Designing an antibody Fv against N-acetylglucosamine kinase

A surface of helices and loops poses a mixed chemical problem: a binder must cover nonpolar patches while replacing the water around exposed backbone groups and charged side chains. Here that surface belonged to N-acetylglucosamine kinase from Sphingobacteriaceae, and the binder was an antibody Fv. All structures and outcomes below came from computed predictions, not from binding measurements.

Target sequence: MVSNALTTVFRNAFIDVENDAIGSAYATCGNDKGFTCVLGSGSNIAFFDGTSVQYGNQGLGFILGNEGSGAWFGKELVTSFLYGTMPAGLRKAFKEEYKVDKEVIIENVYQRPMPNIYLSSFAPFMEQRRNDPFIEELLSSGLDKFVVTHLLPYADHRKYPCHFVGSIAWHFKDVITAVCKKHHITVGKILARPIGELMEYIQRSGGIQA

Starting Fv: VH: QVQLQESGAEVMKPGASVKISCKATGYTNTDDFNEWVKQRPGHGLEWIGEINIEYGVTYYNEKFKGKATFTADTSSNTAYMQLSSLTSEDSAVYYCARELLETEYWGQGTTLTVSS VL: DIELTQSPATLSVTPGDSVSLSCRASQSIRNSVHWYQQKSHESPRLLIKYANFRESGIPSRFSGSGSGTDFTLSINSVETEDFGMYFCQQYYESSDTFGGGTKLEIK

Co-folded model of the target and the binder:
């Protein structure tokens, strides 16, 4: 039926947007110039000039880079846990919630597939303890490191809005806003996933479901 | 045999400072936190903060920032807490505690009396 | 800060009675609760860790239960050495908090 065909077209368009940097740029920037920052299990940034995305020389992967991502915060949590420098209460809670020790962590990071996903799986510990001073400092420093490392090198980083997409961006948007304010950066949209905003963009521009 | 030995009772005047010690014996590992806890009569237990003996990392309860200062001596496995600008509100029993090899140990308590 | 509310404040019982002491957290703290006993003129003694795990050397008449916001310390057949103060502690966040305590006293 015609209704089923339209549903299939929109489903495919959403799949393409979720896997495509330009779709993410449309969901945030619309037709306007701006930066699109992804903060999920990994992290990256692109500039949208209104028609195409432009990448800088960045993205060192989860071992050397991905600053401010779930994997990056996971590394910081795990290292403070293993070195015993995490506050003692948090260290006890971390151990009990995840049932981990050095041997379990080393196995999952070095001997099993997808260590970046494993490391990202510790991010909920921070969201659950959003107001904890240790967690606040970790979040602030990590998101500051993303901005300083990846956004500030763009000469015109204050000329255009900076949009954020991903689970880290969504759950810690108050921290992102504070960090951006510190660096005089105009914050645009902050989205968990681009798919809902892409639907609104299509509807606003007179797409086929209108 | 692990024991935490605190320094003896103190009687102090308002405005003074005092330094309370907590020495671990029967155990040579220094990479654990030493916890400090205050107990006033009728007020229960209050966590003051902690210091990691080996790394010197400190965390303070916000209520005690500026009041308490932690230091440690790794060679003697001793933690110290200095309390400054003493008032009658500082009169309490002060405990140290450590978790060593998954077992929690407590000092005997140091009674501080602040009186004019 | 996470607040722990203990009830009742005082519990008067006869040796041989079974009792339950309540600790309620102001937000979910999962199982990040310890229970302590403090007898007169002694330092606190850890009884139960992680809400329900009995510390080594603690008699089996002590048990802990609960998760989230509501926690219970149970003492089956109270003995004369059990009288004293009982505190819950949370370590869910980096700044520890103790409950106000429950006094267990002889009737």
């Amino acid at each position: 039926m015609v209704s089923n065909a339209l549903t299939t077209v929109f489903r495919n368009a959403f799949i393409d947007v979720e896997n495509d940097a330009i779709g993410s740029a449309y969901a945030t920037c619309g037709n306007d110039k701006g930066f699109t920052c992804v903060l999920g299990s990994g992290s990256n940034i692109a500039f949208f000039d209104g028609t195409s995305v432009q990448y800088g020389n960045q993205g060192l992967g989860f071992i050397l880079g991905n600053e401010g991502s779930g994997a990056w915060f996971g590394k910081e949590l795990v290292t403070s846990f293993l070195y015993g420098t995490m506050p003692a209460g948090l260290r006890k809670a971390f151990k009990e919630e995840y049932k981990v020790d050095k041997e379990v962590i080393i196995e999952n990071v070095y001997q099993r597939p997808m260590p970046n996903i494993y490391l990202s799986s510790f991010a909920p510990f921070m969201e659950q303890r959003r107001n904890d001073p240790f967690i606040e400092e970790l979040l602030s420093s990590g998101l500051d490191k993303f901005v300083v490392t990846h956004l500030l090198p763009y000469a015109d980083h204050r000329k255009y809005p900076c949009h954020f997409v991903g689970s880290i961006a969504w759950h810690f948007k108050d921290v992102i806003t504070a960090v951006c304010k510190k660096h005089h950066i105009t914050v645009g949209k902050i989205l968990a996933r681009p798919i809902g905003e892409l639907m609104e963009y299509i509807q606003r521009s007179g797409g086929i479901q209108a | 045999q692990v024991q935490l030995q605190e320094s003896g009772a103190e009687v102090m005047k308002p405005g003074a400072s005092v330094k309370i010690s907590c020495k671990a014996t029967g155990y040579t590992n220094t990479d654990d936190f030493n916890e400090w806890v205050k107990q006033r009569p009728g007020h229960g237990l209050e966590w003051i903060g902690e210091i990691n003996i080996e790394y010197g990392v400190t965390y303070y309860n916000e209520k005690f920032k500026g009041k308490a200062t932690f230091t440690a001596d790794t060679s003697s496995n001793t933690a110290y807490m200095q309390l400054s600008s003493l008032t009658s509100e500082d009169s309490a029993v002060y405990y140290c505690a450590r978790e060593l090899l998954e077992t929690e140990y407590w000092g005997q308590g140091t009674t501080l009396t602040v009186s004019s | 800060d996470i607040e722990l509310t203990q009830s009742p404040a005082t519990l008067s019982v006869t040796p041989g009675d079974s009792v339950s002491l309540s600790c309620r957290a102001s937000q979910s703290i999962r199982n990040s609760v310890h229970w302590y006993q403090q007898k007169s003129h002694e330092s606190p003694r850890l009884l139960i860790k992680y809400a329900n795990f009995r510390e080594s050397g603690i008699p089996s008449r002590f048990s802990g239960s609960g998760s989230g916001t509501d926690f219970t310390l149970s003492i089956n057949s109270v003995e004369t050495e059990d009288f004293g103060m009982y505190f819950c502690q949370q370590y869910y966040e980096s700044s520890d908090t103790f409950g106000g305590g429950t006094k267990l006293e002889i009737k």

Binder residues carry HC (heavy chain) or LC (light chain) and are numbered sequentially along each chain; residues without a prefix are the target's. Each round was compared with the baseline, the best design up to that point.

Round 1. HC Y59->A, in CDR-H2, gave much lower predicted affinity. The tyrosine had hydrogen-bonded to the T85 backbone and rested against P87 and F134. Alanine could supply neither the hydroxyl nor the ring, which probably explains why the variant could not be placed reliably on the target. It was discarded.

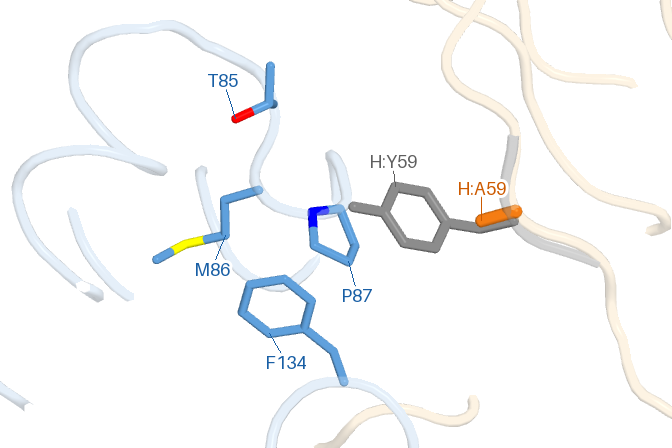
HC Y59->A on the baseline pose near T85, P87 and F134, with the old side chain gray, the new one orange and target residues blue. Throughout, dashed lines are the polar contacts of just the one model drawn; the description keeps to bonds found in a majority of the models.

Round 2. With LC Y92->F, in CDR-L3, predicted affinity was higher, and the variant became the baseline. Phenylalanine kept the packing against Q128 and R129 and the backbone hydrogen bond to R129, so the hydroxyl appeared dispensable. HC E50 gained packing against A88, although the contacts did not clearly explain the improvement.

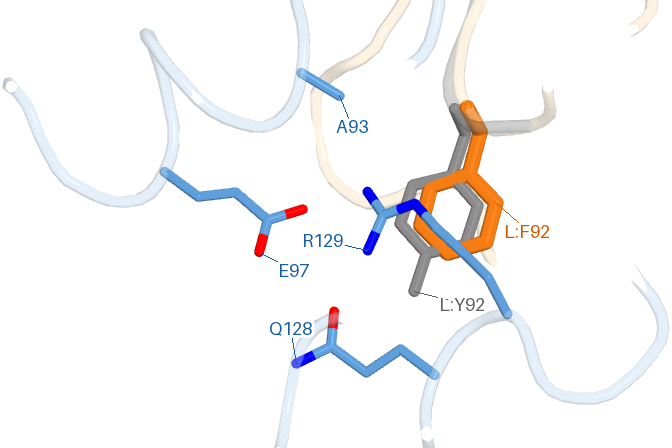
LC Y92->F beside A93, E97, Q128 and R129.

Round 3. HC N52->I, in CDR-H2, was expected to hurt greatly and was dropped. Asparagine had hydrogen-bonded to the G84 backbone. Isoleucine is similar in size but branched and nonpolar, and the absence of any dependable binding model suggested that this loop needed a polar partner.

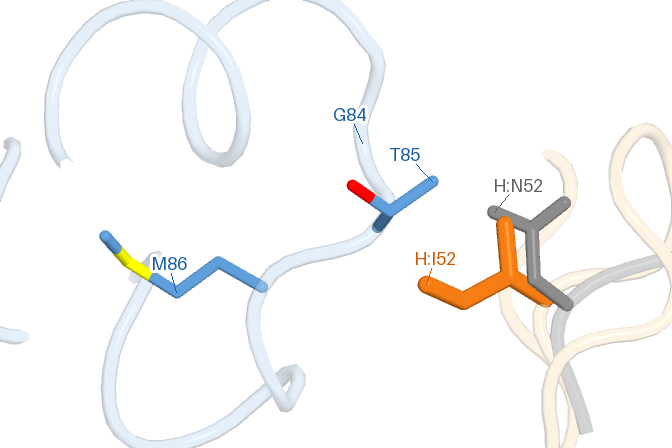
HC N52->I on the baseline pose near G84, T85 and M86.

Round 4. HC E50->L, also in CDR-H2, lowered predicted affinity sharply and left the binding geometry uncertain. Glutamate had both touched A88 and hydrogen-bonded to its backbone. Leucine could offer packing but no side-chain acceptor, so the hydrogen bond was the likelier loss. Glutamate stayed.

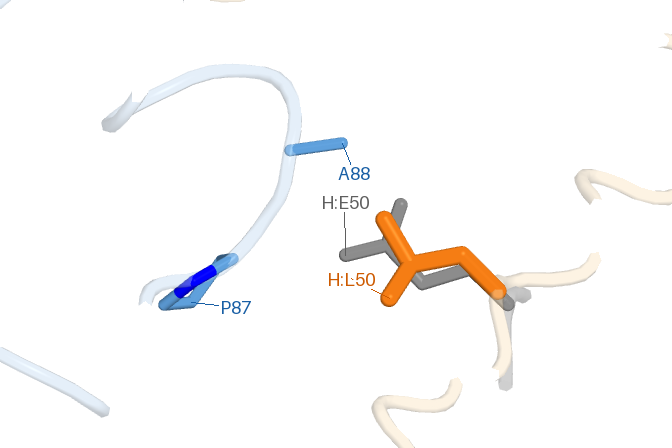
HC E50->L on the baseline pose near P87 and A88.

Round 5. After HC Y55->R, in CDR-H2, predicted affinity was much lower, and the baseline stood. Tyrosine had lain against Y83 and T85; arginine kept the Y83 contact and bonded to its backbone but gave up T85. Also lost were the salt bridge from HC D32 to R91 and the packing of HC F33 against P87 and HC E50 against A88. In this background, those losses apparently outweighed the new bond.

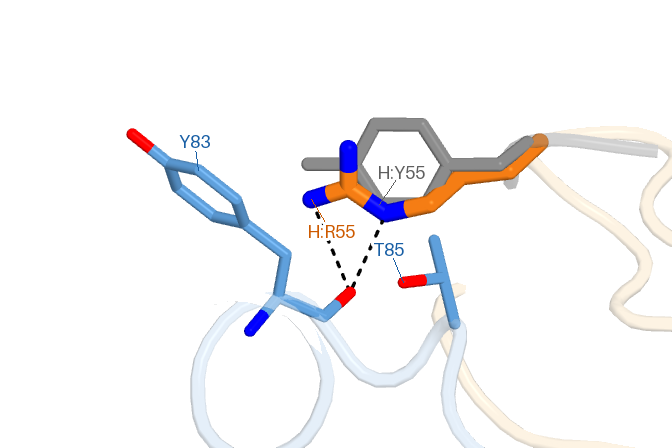
HC Y55->R beside Y83 and T85.

Round 6. HC E99->D, in CDR-H3, was expected to help and was carried forward. Glutamate had only grazed K92, whereas aspartate packed against it and formed a salt bridge. HC L101 also settled against R91, K92 and K95, though HC F33 lost contact with T85. Removing one methylene seemed to position the same charge better and let the loop fit the helix.

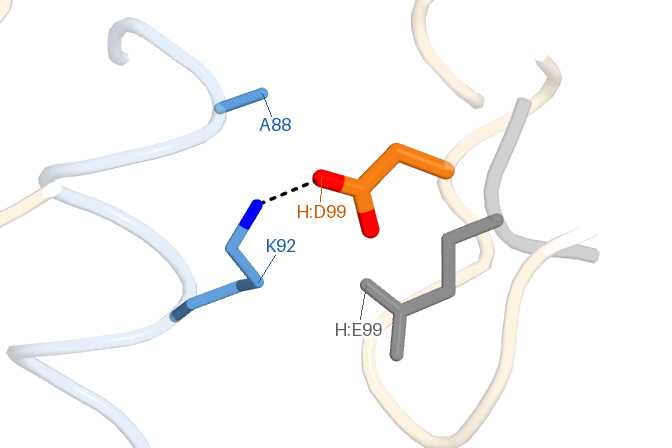
HC E99->D beside A88 and K92.

Round 7. Together, HC E50->G, HC Y55->W, HC Y59->F and LC R30->S gave far lower predicted affinity and no trustworthy complex, so none was kept. The set removed the groups that bonded to the A88 and T85 backbones, enlarged the ring beside Y83, and shortened a CDR-L1 residue that had skimmed E97 and Q128. The missing hydrogen bonds were a plausible cause, but no single mutation could be blamed.

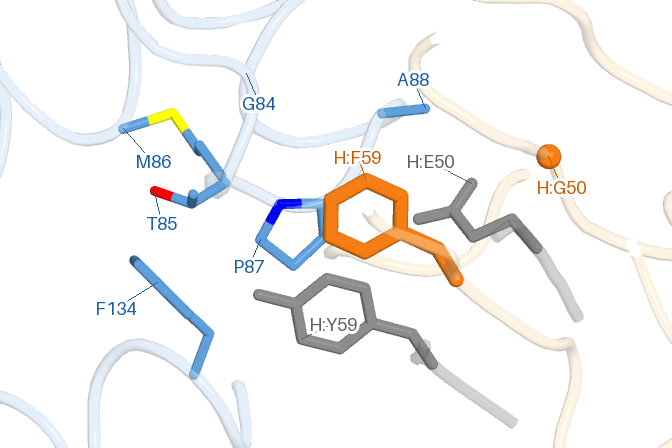
HC Y59->F and HC E50->G near T85, P87, A88 and F134.

Round 8. LC S32->N, in CDR-L1, made predicted affinity much lower and was rejected. Serine had sat at the edge of contact with A93 and R129. The variant adopted a different pose, with asparagine against T186 and bonded to the V187 backbone. The larger amide may have fitted the original site poorly, but contacts made elsewhere could not show why.

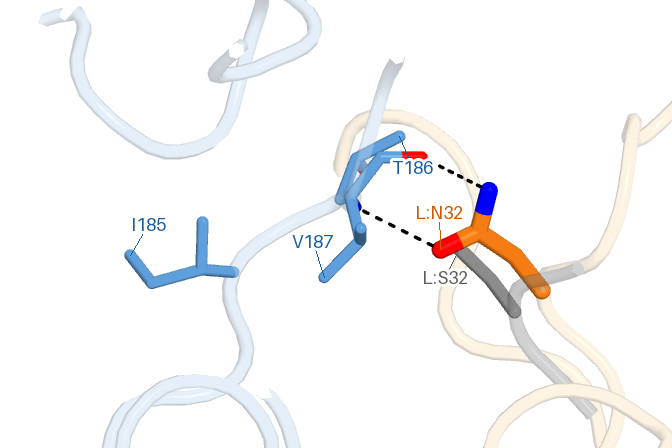
LC S32->N near I185, T186 and V187, with the earlier binder overlaid on the variant's pose.

Round 9. The combination of HC D31->R, LC S32->F, LC Y50->F and LC S94->T was expected to hurt and was set aside. HC R31 remained peripheral, LC F32 met A93, LC F50 still lay against E96, and LC T94 preserved the contacts with P87 and D132. Packing was gained elsewhere at F81, T85 and A88, but HC E102 lost its salt bridge to K95 and LC N31 its hydrogen bond to E96. The added packing apparently failed to repay these polar losses.

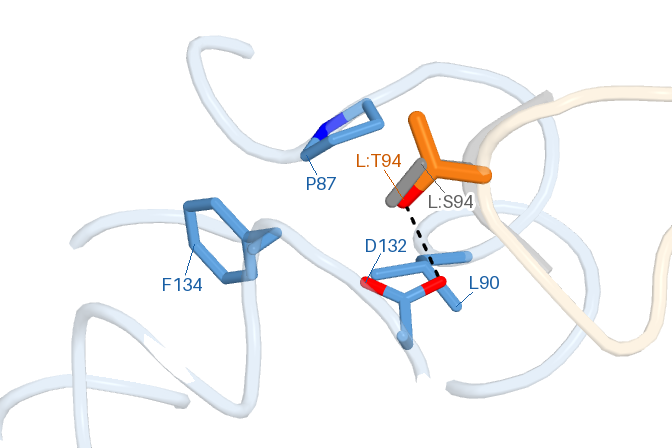
LC S94->T beside P87, L90, D132 and F134.

Round 10. With HC F33->M, HC D99->Y, LC Y91->E and LC F92->Q, predicted affinity fell steeply and no reliable pose emerged. The baseline, which was retained, had used three rings to cover M86 and A88; G89, K92 and A93; and Q128 and R129. Replacing them while removing the salt bridge to K92 probably stripped away too much, though the effects could not be separated.

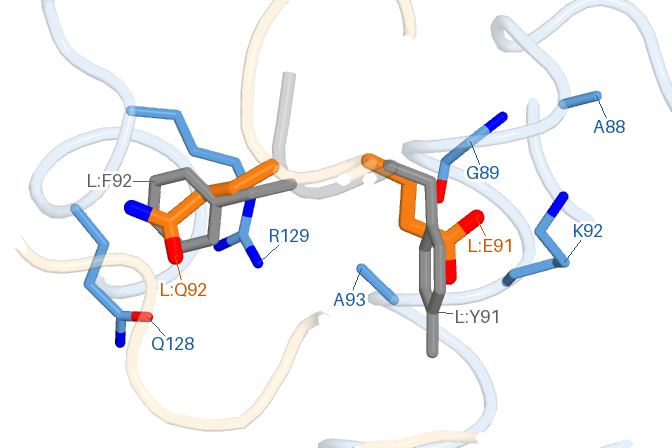
LC Y91->E and LC F92->Q on the baseline pose near G89, K92, A93, Q128 and R129.

Round 11. HC Y55->R, LC R30->K, LC Y91->F and LC E93->T jointly gave higher predicted affinity and entered the baseline. LC K30 formed a salt bridge with E97 and a hydrogen bond to Q128, both of which arginine had only brushed. LC F91 kept G89 and K92 but lost A93, while LC T93 stayed marginal and removed a negative charge near D132. HC R55 bonded to the Y83 backbone as in round 5, now without the neighboring losses. Its effect may have depended on context, or its companions may have offset its cost.

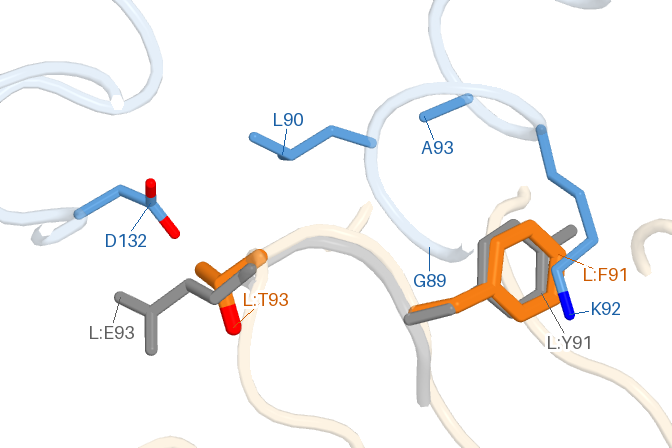
LC Y91->F and LC E93->T near G89, L90, K92, A93 and D132.

Round 12. LC S94->P, in CDR-L3, was expected to hurt severely, yielded no convincing pose and was abandoned. Serine had touched P87 and L90 and bonded to D132 through both backbone and side chain. Proline lacks the backbone NH and the hydroxyl, and stiffens the loop, so it probably could not hold D132 as serine and threonine had.

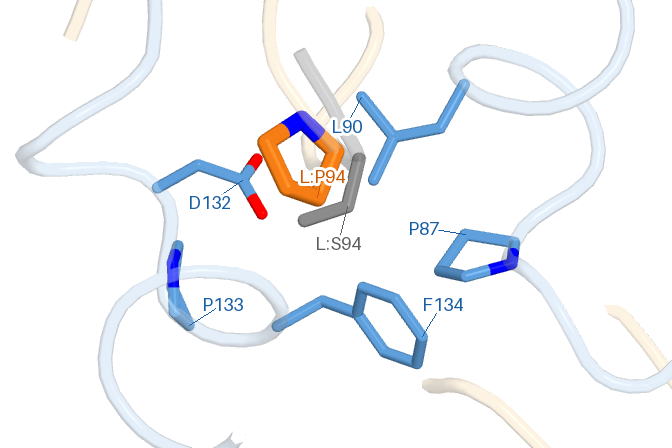
LC S94->P on the baseline pose near P87, L90 and D132.

Round 13. HC R55->K left predicted affinity essentially unchanged, and arginine remained. Lysine preserved the hydrogen bond to the Y83 backbone, suggesting that either long donor could serve. Packing against Y83 was lost, as was that of HC F33 against M86 and P87, at no evident cost.

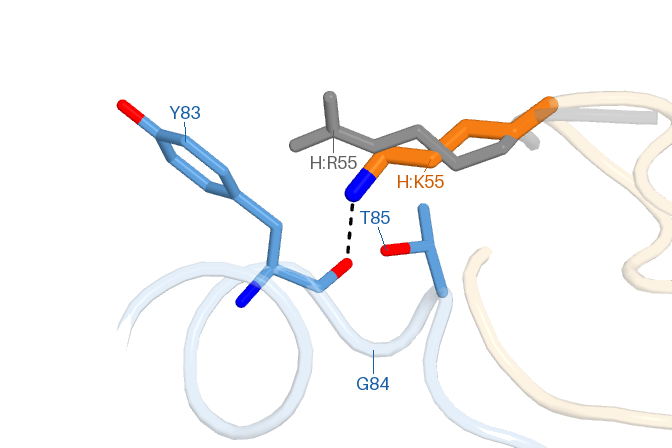
HC R55->K beside Y83, G84 and T85.

Round 14. For HC E50->L, LC S32->I and LC F91->N together, predicted affinity was far lower, the complex was ill-defined, and the baseline held. The mutations removed the acceptor for the A88 backbone, added bulk near A93 and took away the ring over G89 and K92. Round 4 suggested that HC E50->L could have sufficed, leaving the other two unresolved.

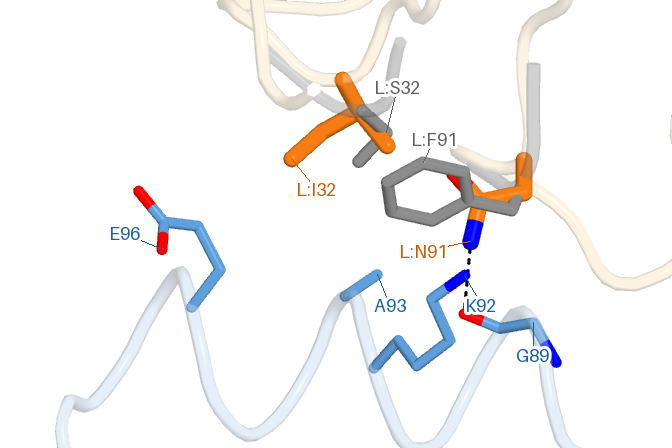
LC F91->N and LC S32->I near G89, K92, A93 and E96.

Round 15. HC D31->N, LC F53->T and LC D96->Q raised predicted affinity as a group and were adopted. In CDR-L3, LC Q96 packed against G89, which the shorter aspartate had scarcely reached, and HC E102 gained packing against K95. HC N31 only skirted L82 through G84 and R91, and LC position 53 made no persistent contact before or after. Closer packing along the helix may have helped, but no mutation was isolated.

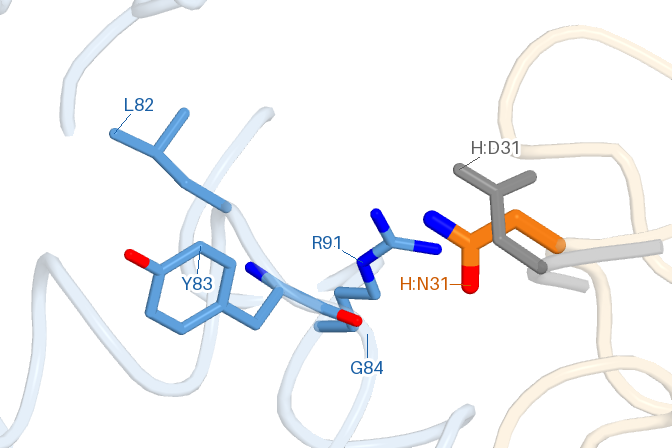
HC D31->N near L82, Y83, G84 and R91.

The round 15 design was the best overall, with predicted affinity far higher than at the start. It carried HC D31->N, HC Y55->R and HC E99->D, together with LC R30->K, LC F53->T, LC Y91->F, LC Y92->F, LC E93->T and LC D96->Q.

Final Fv: VH: QVQLQESGAEVMKPGASVKISCKATGYTNTNDFNEWVKQRPGHGLEWIGEINIERGVTYYNEKFKGKATFTADTSSNTAYMQLSSLTSEDSAVYYCARDLLETEYWGQGTTLTVSS VL: DIELTQSPATLSVTPGDSVSLSCRASQSIKNSVHWYQQKSHESPRLLIKYANTRESGIPSRFSGSGSGTDFTLSINSVETEDFGMYFCQQFFTSSQTFGGGTKLEIK

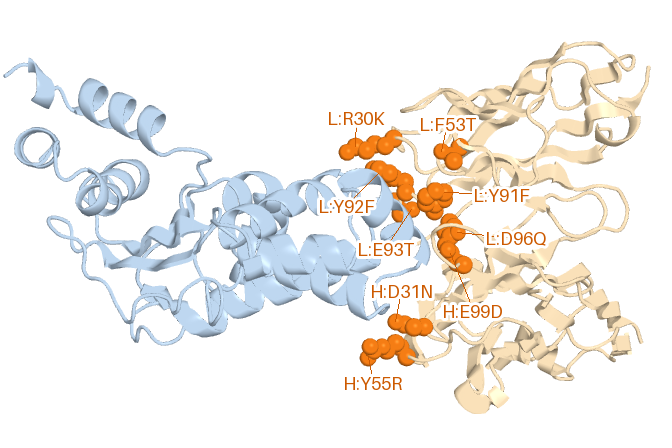
The whole final complex, with the target pale blue, the binder pale orange and side chains that differ from the start as orange spheres.

Along Y83 through A88, the predictions favored side chains that hydrogen-bonded to the target backbone, most clearly HC E50, HC N52 and HC Y59. Nonpolar cover came from HC F33, HC V57 and the HC Y59 ring. Arginine or lysine served at HC position 55 in the later background, although arginine had been expected to hurt when introduced alone.

Along the helix, the favored designs paired charges, HC D99 with K92, HC E102 with K95 and LC K30 with E97, amid packing from HC L101, LC F91 and LC Q96. Near Q128 through D132, they used a phenyl ring at LC position 92 and a small hydroxyl residue with a free backbone NH at LC position 94. The predictions disfavored nonpolar replacements for the backbone-binding side chains, proline at LC position 94, asparagine at LC position 32, and combinations that removed interface rings or traded polar bonds for packing.